# A helical minibinder against an ABM domain-containing protein

The starting design is a 76-residue minibinder that lays two helices, joined by a loop, against its target, an ABM domain-containing protein from Rhodobacterales. Every structure and every verdict on binding here comes from computation, not measurement.

Target: MPIVAVGGLMPHPLRLGRFIALSQDSLKQASAHPGNLHAATHLFGVRAWSLTVWQDTAAMQDYARTGAHLQAMREISKVALASRFHRYPSDVVPSFAEARAVWLRAGRAD

Starting design: SVKAELLYLEALDAALEIFIALAEADYRRAVEEGSPDDAEVARQALEKYEELRRKVREEIRVLRREYREEVRERRR

The predicted pose of the binder on its target:
């Protein structure tokens, strides 16, 4: 069963350059991963969103624990004021709007 | 140093003012378009930026007082 991972992040206003670099490197890693079905980011204004879809949980976890994404997680408290990731099973690639709605419902008070 | 931290916080305060204005605009647009999920996302972001800005502004007030006292003592 494919897994959707959606992240909602609030970039640190004075660290945007580093935030964007880490985000882009993570996106490149996700797109190149053999278990990846979809990878996109939606970064504009005051909100940043990541959307990745994986063939299974194992592929998602391998991506999350290695390379550029691991580096991004190590620095996340320095480059983001807030961050939350949500994952859920889905056999379709959602739009960002659909993924945001699921994310919001799961986290209510983020 | 006090001066260096004050400069950093003043830059952050200015950047937060811009981000708050952008979040307010996002909220207003989401309401006009009938997008309650996006309005709530924007509202949550606005709340967090405003809370941070209040904390930053309080720290600036404290540090400005300390800096003035430090400068006065060095001129004696």
């Amino acid at each position: 069963m494919p897994i959707v991972a959606v992240g909602g992040l609030m970039p640190h206003p004075l660290r945007l350059g580093r935030f964007i670099a880490l985000s882009q490197d993570s996106l490149k890693q996700a797109s190149a991963h053999p278990g990846n079905l979809h990878a996109a980011t939606h970064l504009f204004g005051v909100r940043a969103w990541s959307l990745t879809v994986w063939q299974d949980t194992a592929a998602m976890q391998d991506y999350a624990r290695t390379g550029a994404h691991l580096q991004a997680m190590r620095e996340i408290s320095k480059v983001a004021l807030a961050s939350r990731f949500h994952r859920y099973p889905s056999d379709v690639v959602p739009s960002f709007a659909e993924a945001r709605a699921v994310w919001l419902r799961a986290g209510r008070a983020d | 140093s006090v001066k260096a931290e004050l400069l950093y916080l003043e830059a952050l305060d200015a950047a937060l003012e811009i981000f708050i204005a952008l979040a307010e605009a996002d909220y207003r647009r989401a309401v006009e378009e009938g997008s309650p999920d996006d309005a709530e996302v924007a509202r949550q972001a606005l709340e967090k930026y405003e809370e941070l800005r209040r904390k930053v502004r309080e720290e600036i007030r404290v540090l400005r007082r300390e800096y003035r006292e430090e400068v006065r003592e060095r001129r004696r």

On binder helix 1, Y8, A11 and L12 gather around L14 in a target loop, Y8 hydrogen-bonds to target H12, and F19 rests on target P13, L16 and V46. On helix 2, Y49 lies against target M10, V46 and L81, while V41 meets target W49 and L104. Polar links, including a salt bridge from binder D38 to target R100, accompany this largely hydrophobic surface.

Each step makes two swaps in the template, the best design so far, and is judged against it. Swaps always refer to binder residues.

## The edges of helix 2 and the target's H12–L14 loop

Step 1 makes A23P and K48N, and predicted binding is far weaker. In the template, A23 only grazes target V46, while K48 stretches along target M10, A82 and D110. The variant cannot be placed reliably on the target. Proline may disrupt helix 1, since it lacks a backbone hydrogen-bond donor, and asparagine has little of lysine's reach.

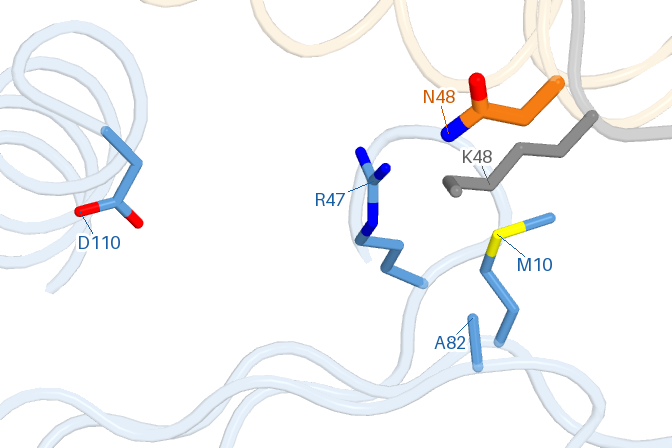
K48N beside target M10, R47, A82 and D110, with the old side chain gray, the new one orange and target residues blue. Each close-up shows one of several predicted models, with close polar atoms joined by dashes; only those that persist from model to model count as bonds in the text.

Step 2, A15F with Q44K, is predicted to impair binding. F15 settles on target P13 and L14, which alanine hardly reaches. However, K44 gives up glutamine's hydrogen bond to the target R108 backbone and its contact with target D110, and binder K48 also leaves D110. These losses may outweigh the added hydrophobic contact.

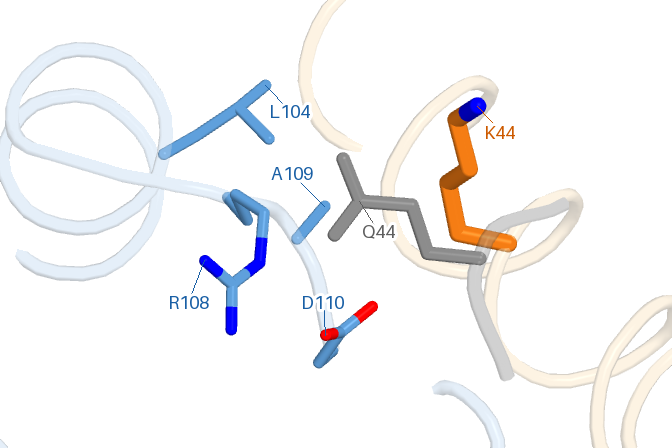
Q44K with target L104, R108, A109 and D110.

In step 3, Y8Q and D26I are predicted to diminish binding sharply. Q8 loses the hydrogen bond to target H12 and most of the contact with target L14. I26 finds target G45, whereas D26 only brushes target V46. Removing the aromatic ring may uncover L14, and removing an acid near target R47 may also cost something, but the effects cannot be separated.

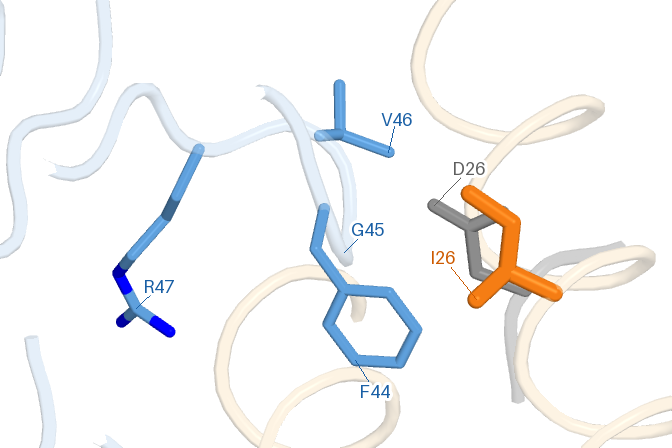
D26I with target F44, G45, V46 and R47.

Step 4 pairs L12Y with A45M and is predicted to be highly deleterious. L12 ordinarily lies on target P13 and L14, and A45 sits just within reach of target M10. With both enlarged, no dependable bound arrangement emerges, suggesting that at least one site lacks room.

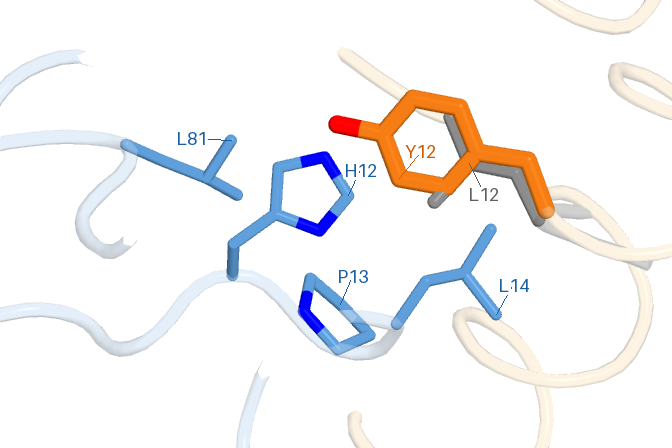
L12Y with target H12, P13, L14 and L81.

## The surface around target W49

Step 5 introduces V41W and E50K, which are predicted to boost binding. Valine touches target W49 and L104; tryptophan keeps both and extends to target M10, R47 and W103. Its broad ring suits these aromatic and aliphatic neighbors and can also lie against an arginine. Position 50 has no lasting target contact before or after, so W41 is the likelier contributor, though it is not tested alone. Elsewhere, binder A15 and L16 close onto target P13, and Y8 loses its hydrogen bond. Both swaps enter the template.

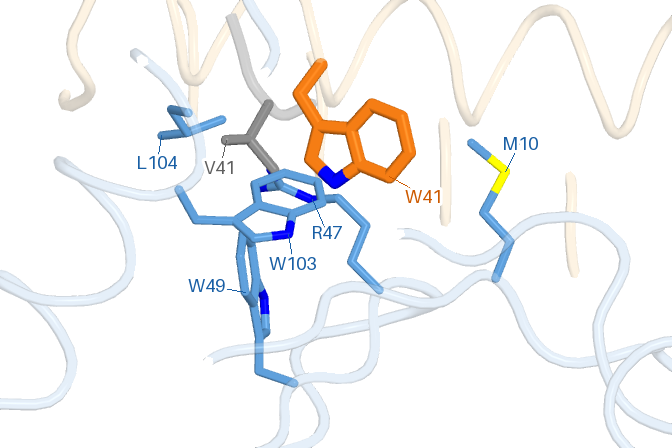
V41W among target M10, R47, W49, W103 and L104.

## Along target P13, V46 and R47

With L12Y and F19Y in step 6, predicted binding is much weaker. Y19 retains phenylalanine's contacts with target P13 and V46. Y12 keeps target L14 but loses P13, while binder Y8 and A15 slip off that loop. Both variants containing L12Y fare very poorly, which suggests that tyrosine fits here less well than the smaller, branched leucine.

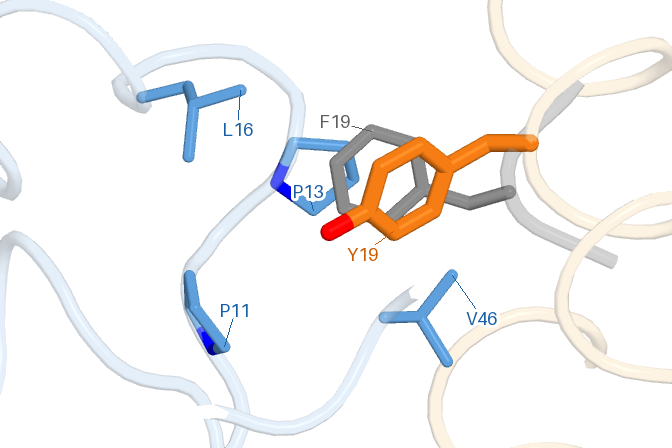
F19Y with target P11, P13, L16 and V46.

Step 7 combines Y8M and K48L and is predicted to diminish binding. M8 scarcely reaches target L14, on which tyrosine rests. L48 holds target M10 but loses target L81. Hydrophobic character alone seems insufficient: the breadth of a ring or the length of lysine's carbon chain may be needed to span these surfaces.

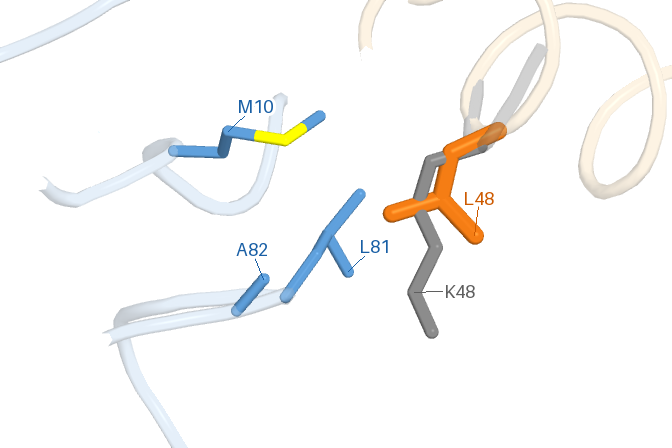
K48L with target M10, L81 and A82.

The swaps of step 8, L22Y and D38E, are predicted to be deleterious. Leucine sits against target V46, whereas tyrosine only skims target G45 and V46. In this template D38 forms a salt bridge with target R47, and E38 preserves it. An awkwardly large ring or a longer, more flexible acid could be responsible; the contacts do not decide.

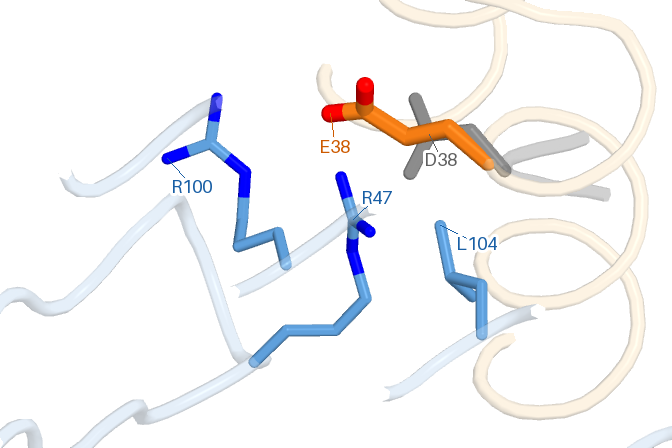
D38E with target R47, R100 and L104.

Step 9 makes A25G and the reversal W41V, and predicted binding is weaker. Valine contacts target F44, W49 and L104 and forms a backbone hydrogen bond with target R47, but the ring's contacts with target M10, R47 and W103 disappear. So does a salt bridge between binder D26 and R47. Because K50 remains, this supports a role for tryptophan, although glycine at the non-contacting position 25 may also loosen helix 1.

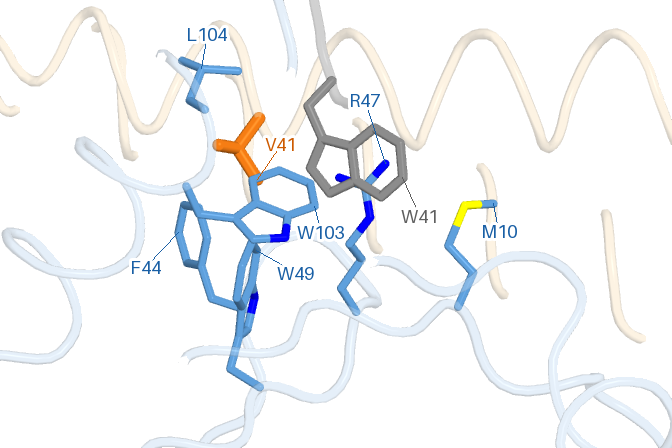
W41V among target M10, F44, R47, W49, W103 and L104.

In step 10, E10L and L16S are predicted to improve binding. Position 10 stays clear of the target, and S16 has less contact with target P13 than leucine does. Meanwhile binder L12 gains target H12, and binder L52 gains P13. The smaller serine may let its neighbors settle around the loop, or leucine at position 10 may stabilize the helix; the swapped residues' own contacts do not explain the gain. Both swaps are carried into the template.

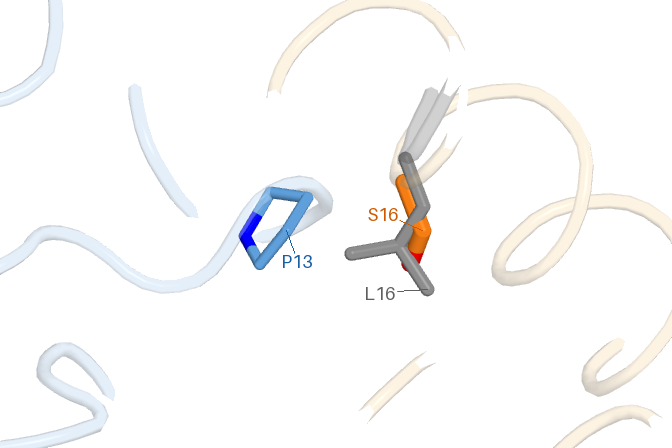
Binder L16S beside target P13.

## The target's M10–L81 patch and the binder's periphery

Step 11, L12H with Y49I, is predicted to impair binding severely. L12 spans target H12, P13 and L14, but histidine retains only L14. Y49 bridges target M10, P13, V46 and L81 and hydrogen-bonds to the target P11 backbone, but isoleucine retains only V46. The polar histidine probably suits the loop poorly, and isoleucine has neither tyrosine's reach nor its hydroxyl.

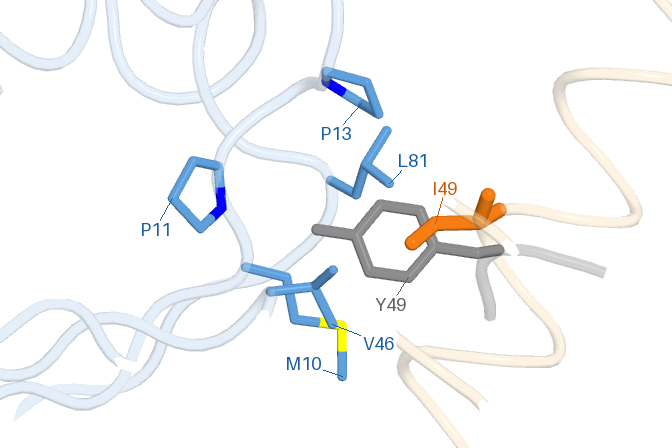
Y49I with target M10, P11, P13, V46 and L81.

Step 12 brings S35D and E73G and is predicted to be neutral, so the template stays. Neither position, one in the binder's loop and one near the end of helix 2, engages the target before or after, which probably explains the tolerance.

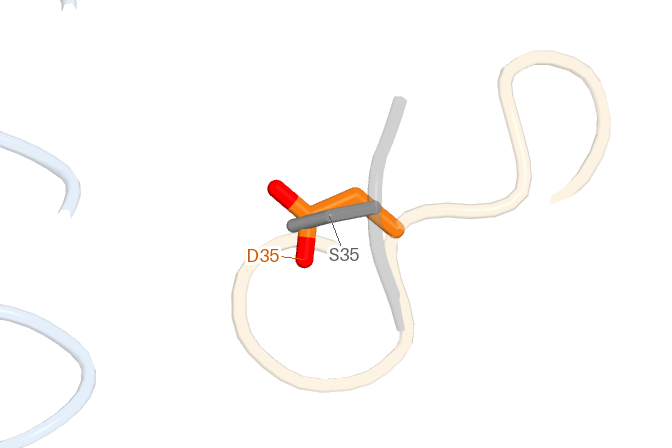
S35D, with no target residue close enough to draw.

For L22M and Y49K in step 13, predicted binding is far weaker. The template's L22 leans on target V46 and its Y49 covers the adjoining hydrophobic patch, but the variant has no trustworthy placement from which to read contacts. Putting a charged amine where the aromatic ring lies is a plausible cause, though methionine's share is unknown.

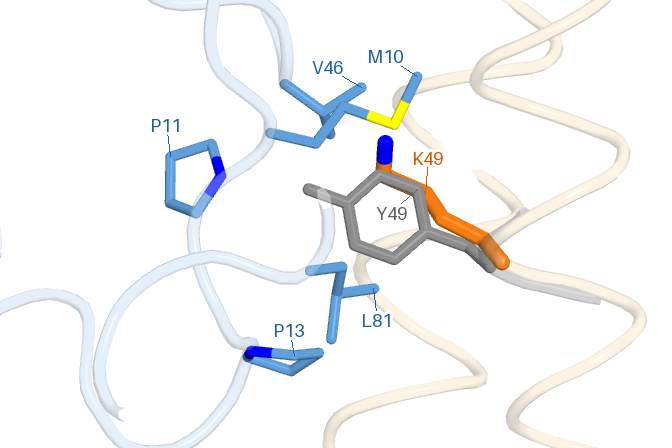
Y49K, laid onto the earlier design's pose, with target M10, P11, P13, V46 and L81.

Step 14 tries I18L with S35D, and predicted binding is essentially unchanged. Neither the old nor the new side chains hold on to the target, and exchanging isoleucine for leucine conserves size and hydrophobicity. Neither swap is kept.

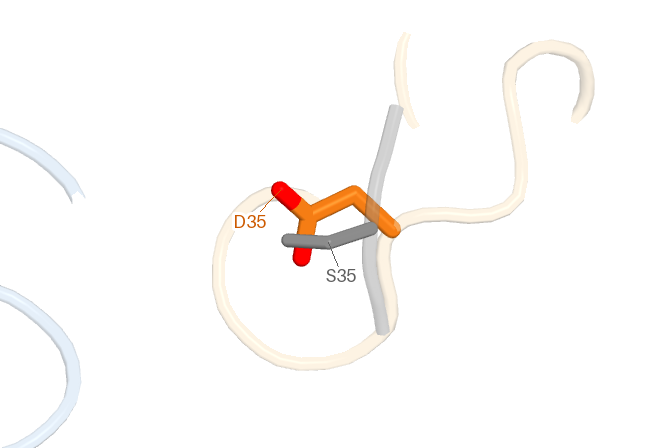
S35D, shown without target residues because none lies near enough.

In step 15, L7R and L22G are predicted to have little effect, and the template stands. Position 7 remains outside the interface, while G22 gives up most of leucine's contact with target V46. That contact appears dispensable, so its loss alone is unlikely to explain step 8 or step 13.

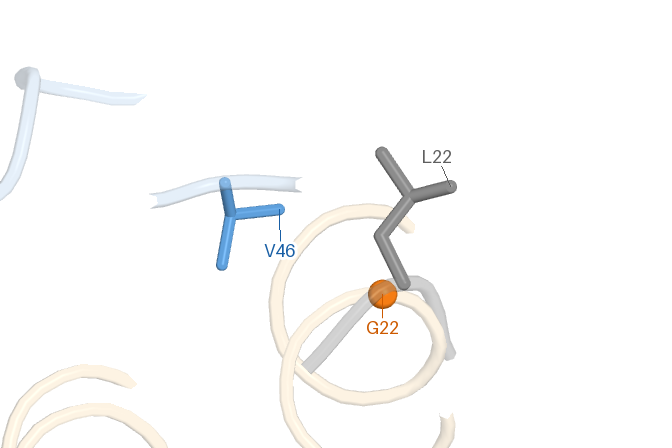
L22G beside target V46.

Step 16 joins D38Q to Y49M and is predicted to be strongly deleterious. Q38 hydrogen-bonds to target R47 and touches target L104, but cannot form aspartate's salt bridge. M49 keeps target P13 and L81 while losing target M10, V46 and the hydrogen bond to P11. Every replacement of Y49 accompanies a large predicted loss, which points to the tyrosine even though each comes with another swap.

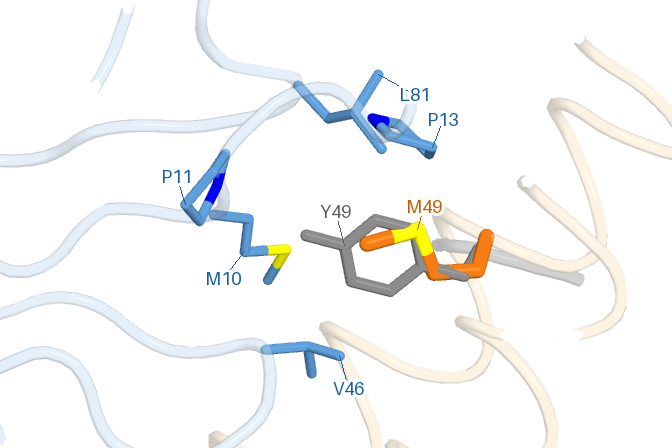
Y49M with target M10, P11, P13, V46 and L81.

With K3R and L7R in step 17, predicted binding stays about level. Both sites lie early in helix 1 and make no persistent target contact in either form. Binder R29 gains a contact with target F44 without evident benefit, and the swaps are not adopted.

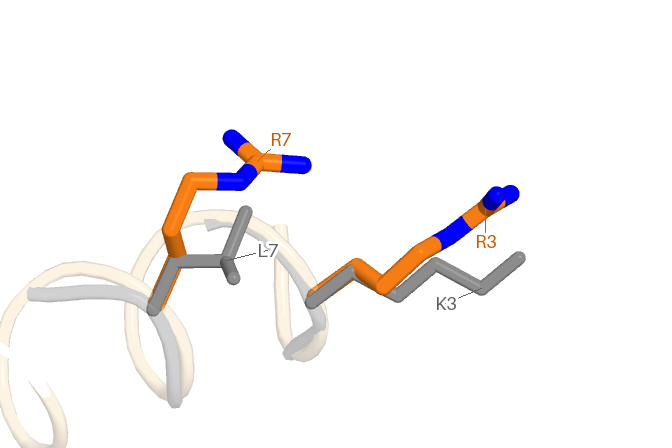
K3R and L7R, with no target residue close enough to draw.

## The whole interface

The best design is the template from step 10, carrying E10L, L16S, V41W and E50K. Its predicted binding is far stronger than that of the starting design, and its interface is modelled with confidence.

Final design: SVKAELLYLLALDAASEIFIALAEADYRRAVEEGSPDDAEWARQALEKYKELRRKVREEIRVLRREYREEVRERRR

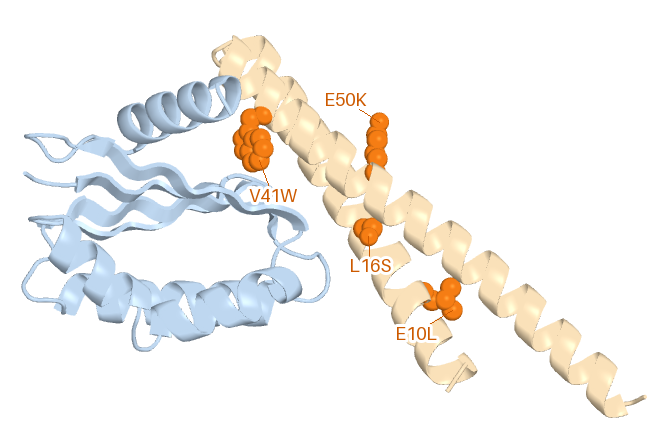
The final complex, with the target pale blue, the binder pale orange and side chains that differ from the start as orange spheres.

The predictions favor two aromatic anchors on binder helix 2. Tryptophan at 41 spreads across target M10, R47, W49, W103 and L104. Tyrosine at 49 covers target M10, P13, V46 and L81 while hydrogen-bonding to the target backbone. A small A45, the long chain of K48 and the hydrophobic L52 complete this face.

On helix 1, they favor tyrosine at 8 and leucine at 12 against the target's H12–L14 loop, with F19 across target P13 and V46. A small residue suffices at binder position 16. Aspartates complement the target's arginines, with binder D26 and D38 pairing with R47 and binder D37 with R108.

Bearing in mind that all swaps come in pairs, the predictions argue against replacing binder Y49 or Y8, shrinking W41, shortening K48, putting tyrosine or histidine at 12, removing the acids at 26 and 38, or placing proline within helix 1. Binder positions 3, 7, 18, 35 and 73 tolerate the swaps tried but offer no predicted gain.